# Designing an antibody Fv against a DUF6626 family protein

Target, a DUF6626 family protein from Roseobacteraceae: MDNGILAEVRDGVHAAGLISSNAQFCQLWLGKSECYMRSLRFSGSQPSADALATCAARLAHTASELRAQGKHSSAADLDQLRVRTYQALDQRALDQLQRKGICV

Starting Fv, with heavy chain (HC) and light chain (LC) each numbered sequentially: VH: QVQLVQSGAEVKKPGASVKVSCKASGYTSDYYMFNWMRQAPGQGLEWMGWINSHKSNTTYADKFQGRVTFTLDTSISTAYMELSRLRSDDTAVYYCARSDLEDDEFRQYWGQGTLVTVSS VL: DVVMTQSPLSLPVTLGQPASISCRSSQSNLFAFGISDLHWYLQKPGQSPQLLIYLASNRASGVPDRFSGSGSGTDFTLKISRVEAEDVGVYYCMQQRLVLPTFGQGTKLEIK

Computed backbone of the complex, before any changes:
């Protein structure tokens, strides 16, 4: 079972009541088809850089909206997920550089 | 093939409490959400709140805050809604609806509804 | 809170004719990619509501292709290309912006 960063974010935003289904997460939070998470799990693939960047942007925007509503605990939870998502994005970029022989 | 079966109709007096059950059958997921709605006679749907399987986290609509409690008994796949200090305008059909997080499609299953009548 | 306003509230339609129901949000329901967390339900007489359209334009499983949803931002539309007798009931839009879902008032579709 995939326990990667996107599954962690999905579970976190579900716990906060921001989604009720995987289809919402894939389409509203990742900009991907509703099958995206299943496809990653089945193929063993890592999330694309654009999915990670989109997810991080969505977390930031939603945390800002939650703060405006006074929901500071939920906003802080999303900020923590955003940090984890950026860390995953950075690792994707480093992996790409290493694969192309641009290792330092 | 999830089915939701709700408890039977209830007649209550003002000031009492009611507890409605919603039992899921079929297969179960570890990650799911129940939404509770009600519908007064001849009126539209009104959202009351949700409870999910993540530590039984809840959100209640402001109108019901302080009067409603949602609980889950995961061992028997059953969600509960308890509404206290009943008033005559709480007379309605109460619905549960369940969505499973792991479904690739956006699916939502509804119970058959439970009529709660509050009369003096 | 987000207020969802439907029009018309009563919609008499001749069998086989198209029908269109409008739903307007008091706040923009746009998130990234032009996808809105907006859903349509049908409650047939004596039945529980059932999901017809999710995320503004996706048909739920088992829903005939004569049903379609469109719109983004604040304005959403449900269309039935040819109304059948089984389509009678009350149609609701519902938004799930943040943690506070709200329903429209409902549109009663009847065969005249």
């Amino acid at each position: 079972m995939d326990n990667g960063i996107l599954a962690e974010v999905r579970d976190g935003v579900h716990a906060a009541g921001l989604i009720s289904s995987n289809a919402q997460f894939c389409q509203l939070w990742l900009g991907k088809s509703e099958c995206y998470m299943r496809s990653l799990r089945f193929s063993g693939s890592q999330p694309s850089a654009d999915a990670l960047a989109t997810c991080a942007a969505r977390l930031a925007h939603t945390a800002s909206e939650l703060r405006a509503q006074g929901k500071h605990s939920s906003a802080a939870d999303l900020d923590q997920l955003r940090v984890r998502t950026y860390q995953a994005l950075d690792q994707r970029a480093l992996d790409q550089l290493q694969r192309k022989g641009i290792c330092v | 093939q999830v089915q939701l079966v709700q408890s039977g109709a209830e007649v209550k007096k003002p000031g009492a409490s009611v507890k409605v059950s919603c039992k899921a059958s079929g297969y179960t997921s570890d990650y799911y959400m129940f939404n509770w709605m009600r519908q007064a006679p001849g009126q539209g749907l009104e959202w009351m709140g949700w409870i999910n399987s993540h530590k039984s986290n809840t959100t209640y609509a402001d109108k019901f805050q302080g009067r409603v409690t949602f609980t889950l008994d995961t061992s028997i796949s059953t969600a509960y809604m308890e509404l206290s200090r009943l008033r005559s305008d709480d007379t309605a059909v109460y619905y549960c609806a369940r969505s499973d997080l792991e479904d690739d499609e956006f699916r939502q299953y509804w119970g058959q509804g439970t009529l709660v009548t509050v009369s003096s | 809170d987000v207020v969802m306003t439907q029009s018309p509230l009563s919609l008499p339609v001749t069998l086989g004719q198209p029908a269109s129901i409008s739903c307007r949000s008091s706040q923009s329901n746009l998130f990234a990619f032009g996808i809105s967390d907006l859903h349509w339900y049908l409650q047939k007489p004596g039945q529980s509501p059932q999901l017809l359209i999710y995320l503004a334009s996706n048909r739920a499983s088992g829903v005939p292709d004569r049903f379609s949803g469109s719109g983004s931002g604040t304005d959403f539309t449900l269309k039935i290309s040819r109304v059948e007798a089984e389509d009678v009931g009350v149609y609701y839009c519902m938004q799930q912006r943040l943690v506070l879902p709200t329903f429209g008032q409902g549109t009663k579709l009847e065969i005249k």

All structures and outcomes here are computed predictions, not measurements.

## Variant 1: LC I35V

LC I35, in CDR-L1, rests against target Q27 and L28. Is a colleague right to think that LC I35V weakens binding?

Prediction: No, binding is comparable, and the starting design stays.

Valine reaches the same residues, so isoleucine's extra carbon seems dispensable.

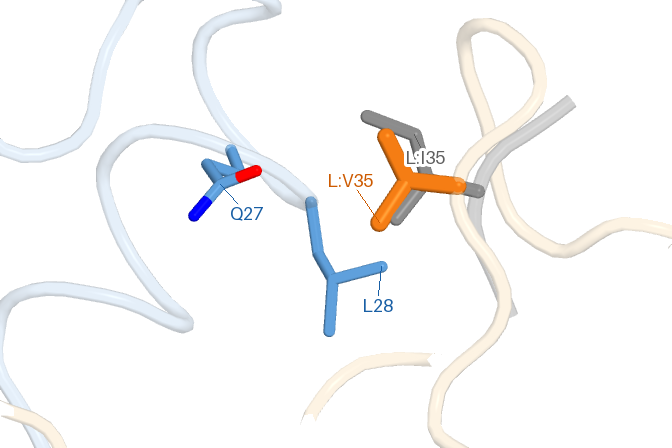
LC I35V beside target Q27 and L28, with the old side chain gray, the new one orange and target residues blue. Here and below, any dashes link polar atoms that lie close in one sampled model; the discussion ignores those that don't recur across predictions.

## Variant 2: HC Y31K

HC Y31, in CDR-H1, only grazes target D11 and H14. Is the binder improved by HC Y31K?

Prediction: It appears so, and this becomes the best design so far.

Lysine settles against target D11, while HC D104 loses its packing against target R38. A flexible, positive side chain probably suits the acidic D11 better than an aromatic ring does.

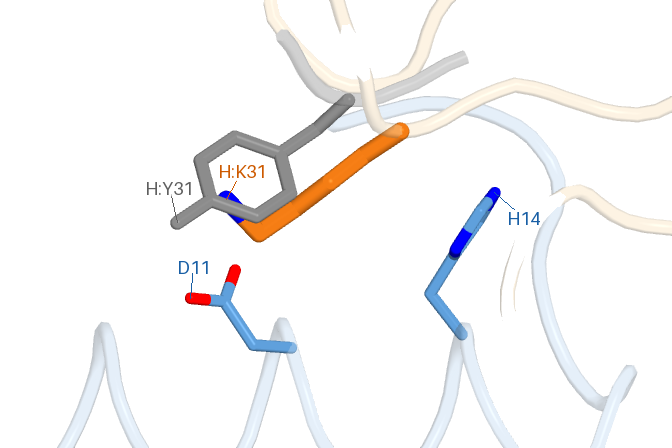
HC Y31K with target D11 and H14.

## Variant 3: HC F106D

HC F106, in CDR-H3, lies against target S21 and Q24. Does HC F106D help or hurt?

Prediction: It hurts, so phenylalanine stays.

Aspartate touches target S21 and A23. Target Q24 loses this neighbor, its hydrogen bond with LC D37 and its contact with LC L55. The ring probably organizes this patch, and a new salt bridge from HC K31 to target D11 does not compensate.

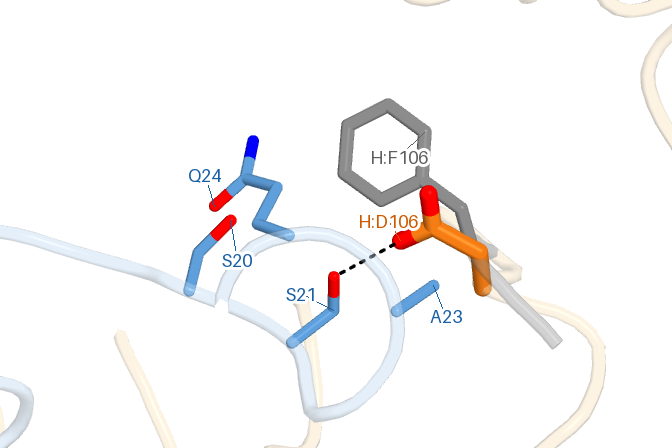
HC F106D with target S20, S21, A23 and Q24.

## Variant 4: LC R97S

LC R97, in CDR-L3, forms a salt bridge with target E65. Does LC R97S improve complementarity at the interface?

Prediction: No, binding is about the same, and arginine stays.

Serine makes no lasting target contact. The bridge may be worth little, as is common when water competes for the charges.

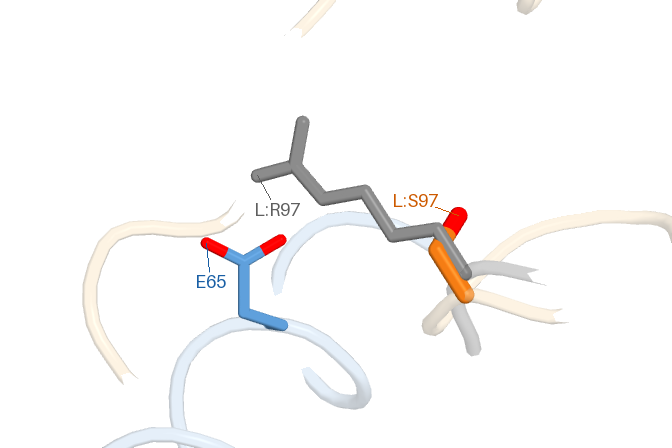
LC R97S with target E65.

## Variant 5: HC K31Y + LC D37W

HC K31 touches target D11. LC D37, in CDR-L1, hydrogen-bonds to target Q24 and rests against L28. Does HC K31Y + LC D37W weaken or strengthen the binder's grip?

Prediction: It weakens it greatly, and neither mutation is kept.

The complex cannot be modelled reliably, so the new contacts are unknown. Tyrosine undoes an earlier gain, and tryptophan may be too bulky beside target Q24, but their shares of the loss are uncertain.

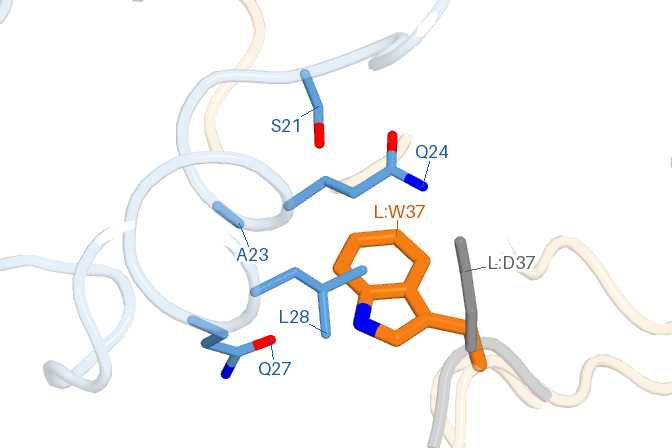
LC D37W with target S21, A23, Q24, Q27 and L28.

## Variant 6: HC E105P

HC E105, in CDR-H3, has no lasting target contact. Is a colleague right to think that HC E105P weakens binding?

Prediction: No, it binds more strongly and becomes the best design so far.

Proline only brushes target E34 and R38, but HC F106 gains a backbone hydrogen bond to E34, even as the acidic HC D104 comes close to that glutamate. HC M33 shifts from target G17 to S20, while HC S99 loosens from target S20 and LC L98 from target E65. Proline may stiffen the loop in a useful shape, and removing a negative charge near target E34 could also help.

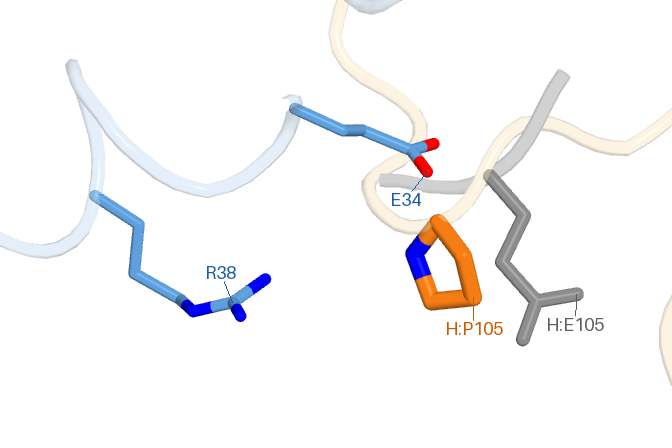
HC E105P with target E34 and R38.

## Variant 7: HC E102A

HC E102, in CDR-H3, forms a salt bridge with target R10 but sits near the like charge of target D11. Is the binder improved by HC E102A?

Prediction: It appears not; little changes, and glutamate stays.

Alanine has no stable target contact. Losing the attraction and the repulsion together may roughly cancel out.

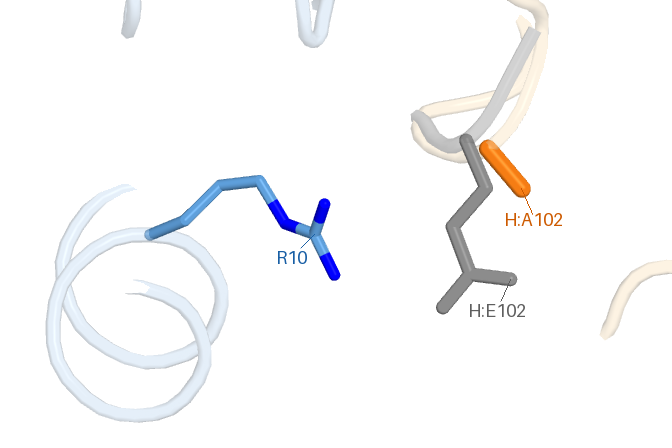
HC E102A with target R10.

## Variant 8: LC D37T

LC D37 hydrogen-bonds to target Q24 and touches L28. Does LC D37T help or hurt?

Prediction: It hurts, so aspartate stays.

Threonine keeps the contact with target L28 but loses the hydrogen bond, the likeliest cause. Heavy-chain contacts also shift, and HC K31 ends up near the like charge of target R10, which may add to the cost.

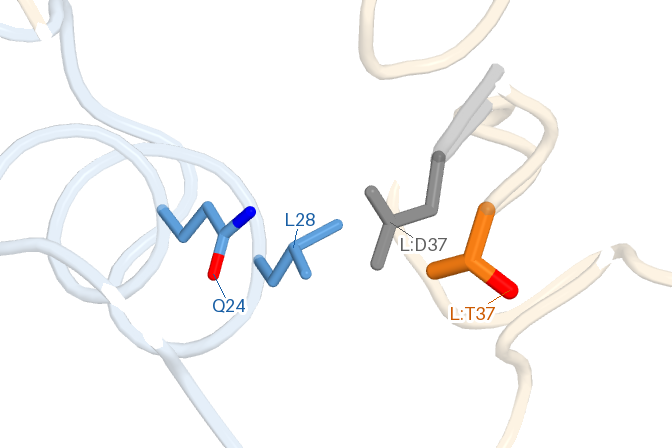
LC D37T with target Q24 and L28.

## Variant 9: HC D100S + LC Q96S

HC D100, in CDR-H3, grazes target S20, and LC Q96, in CDR-L3, grazes target S20 and Q24. Does HC D100S + LC Q96S improve complementarity?

Prediction: No, binding worsens sharply, and both mutations are dropped.

HC S100 lightly touches target S20 and S21, and LC S96 brushes target Q24. Despite some new packing elsewhere, HC L101 loses its backbone hydrogen bond with target N22, HC E102 its bridge to target R10, and HC M33 its contact with target S20. One or both original residues probably support the shape of CDR-H3.

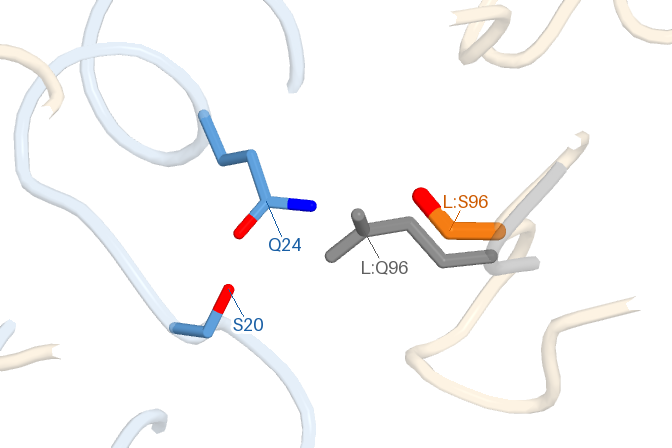
LC Q96S with target S20 and Q24.

## Variant 10: HC W50R

HC W50, in CDR-H2, lies against target G17. Does HC W50R weaken or strengthen the grip?

Prediction: Neither, the grip is essentially unchanged, and tryptophan stays.

Arginine scarcely reaches target G17. HC N57 loses its hydrogen bond to the target A15 backbone, and LC V99 its contact with target I19. HC M33 gains contacts with target H14 and G17, which may offset those losses.

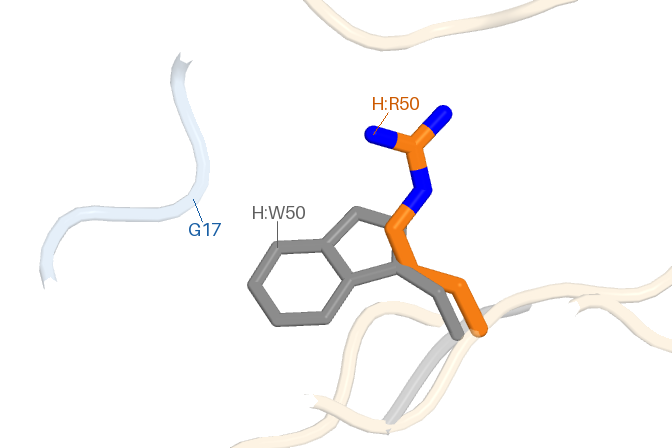
HC W50R with target G17.

## Variant 11: HC L101N + HC D104G

In CDR-H3, HC L101 nestles against target R10, H14 and S21 and bonds backbone to backbone with N22. HC D104 forms a salt bridge with target R38, close to E34. Is a colleague right to think that HC L101N + HC D104G weakens binding?

Prediction: Yes, binding is poorer, and neither mutation is kept.

Asparagine retains only target R10 and H14, while glycine makes a backbone hydrogen bond to target N22. HC D103 replaces HC E102 as the partner of target R10, and HC F106 loses its bond to target E34. The loop seems to rearrange, perhaps through lost hydrophobic packing, glycine's flexibility or both.

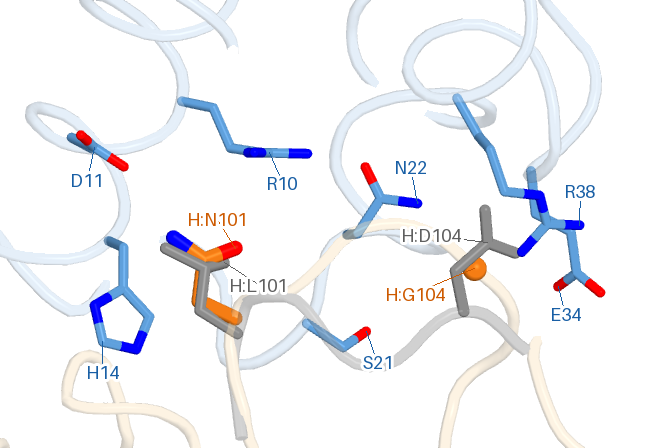
HC L101N + HC D104G with target R10, H14, S21, N22, E34 and R38.

## Variant 12: HC L101V

HC L101 contacts target R10, H14 and S21 and pairs with the N22 backbone. Is the binder improved by HC L101V?

Prediction: It appears not; binding is similar, and leucine stays.

Valine preserves all these interactions, suggesting that a smaller hydrophobic side chain is enough.

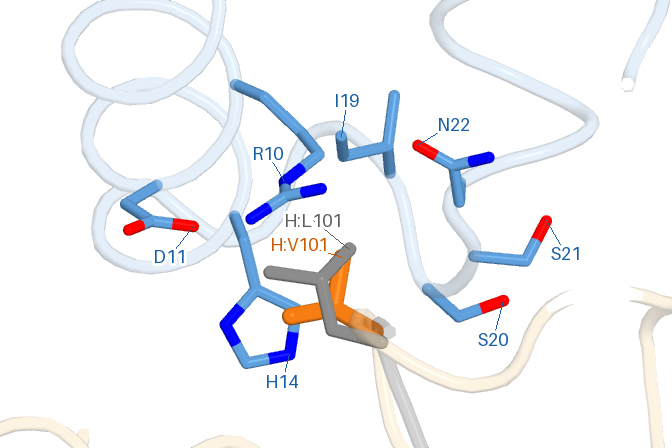
HC L101V with target R10, H14, S21 and N22.

## Variant 13: HC S53D + HC E102N

HC S53, in CDR-H2, just brushes target H14. HC E102 pairs with target R10, near the acidic D11. Does HC S53D + HC E102N help or hurt?

Prediction: It helps, and both mutations join the best design so far.

Aspartate hydrogen-bonds to target H14, and asparagine hydrogen-bonds to target R10 without repelling D11. LC F33 loses contact with target L30. Either new bond, or the relief of repulsion, could explain the gain; neither mutation is tested alone.

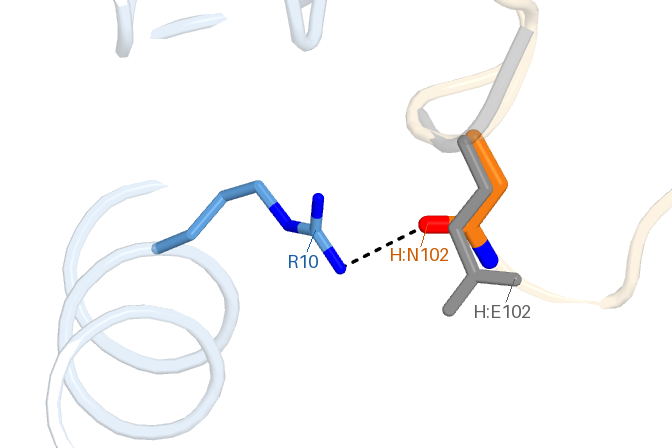
HC E102N with target R10.

## Variant 14: HC K31W

HC K31 rests against target D11. Does HC K31W improve complementarity?

Prediction: No, binding worsens, and lysine stays.

Tryptophan touches both target D11 and H14, but HC D53 loses its hydrogen bond to that histidine. The ring may crowd out this bond. Tyrosine also fares worse than lysine here, which suggests a preference for positive charge or flexibility.

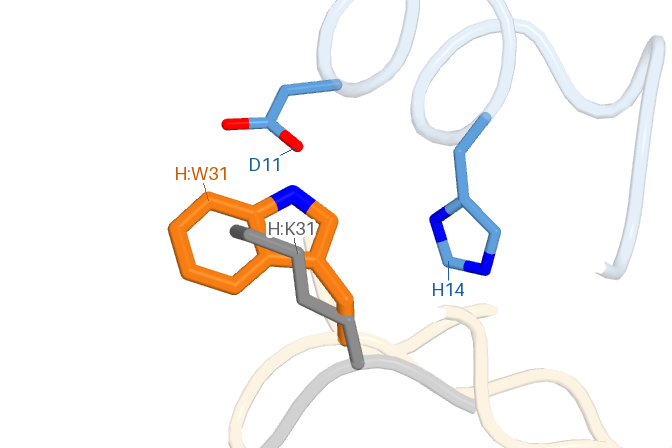
HC K31W with target D11 and H14.

## Variant 15: HC S99T + LC F33Y

HC S99, in CDR-H3, grazes target S20, and LC F33, in CDR-L1, lies against target R58 and H61. Does HC S99T + LC F33Y weaken or strengthen the grip?

Prediction: Neither, the grip is much the same, and the pair is not kept.

Threonine hydrogen-bonds to the target S20 backbone, while tyrosine sits against target T54 instead of R58 and H61. The changes may offset each other, or each may matter little.

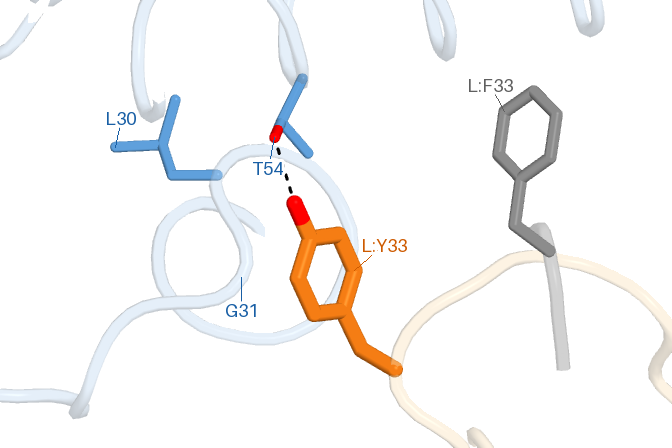
LC F33Y with target L30, G31 and T54, the old binder overlaid on the new pose.

## The final design: HC Y31K + HC S53D + HC E102N + HC E105P

Variant 13 is the best overall, and it is predicted to bind far better than the starting design.

Final sequence: VH: QVQLVQSGAEVKKPGASVKVSCKASGYTSDKYMFNWMRQAPGQGLEWMGWINDHKSNTTYADKFQGRVTFTLDTSISTAYMELSRLRSDDTAVYYCARSDLNDDPFRQYWGQGTLVTVSS VL: DVVMTQSPLSLPVTLGQPASISCRSSQSNLFAFGISDLHWYLQKPGQSPQLLIYLASNRASGVPDRFSGSGSGTDFTLKISRVEAEDVGVYYCMQQRLVLPTFGQGTKLEIK

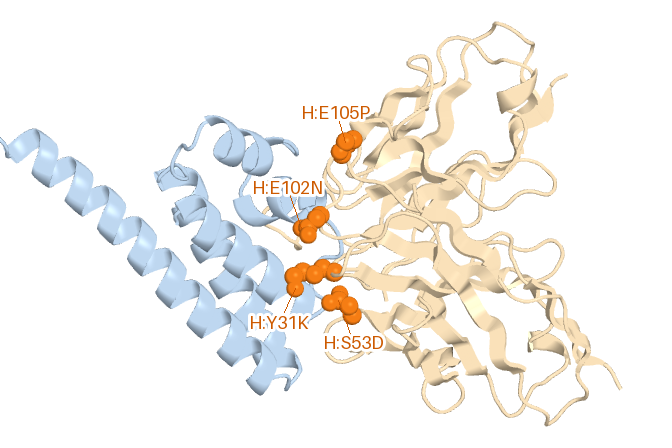
The final complex, with the target pale blue, the binder pale orange and the mutated side chains as orange spheres.

## What this target wants from a binder

Around target R10, D11 and H14, the predictions favor matched polar side chains: lysine over an aromatic residue at HC 31, and aspartate at HC 53 together with neutral asparagine at HC 102.

Along target S20 to Q24, they favor hydrophobic packing from a well-supported CDR-H3, with leucine or valine at HC 101, phenylalanine at HC 106 and proline beside it at HC 105. They also favor aspartate at LC 37, hydrogen-bonded to target Q24.

They argue against putting an acid at HC 106, replacing LC D37, or combining a polar HC 101 with glycine at HC 104. Changing HC D100 and LC Q96 together to serine is especially costly, although both hardly touch the target. By contrast, valine at LC 35, arginine at HC 50 and loss of the LC R97 salt bridge leave predicted binding about the same, so visible contact alone is a poor guide to a residue's importance.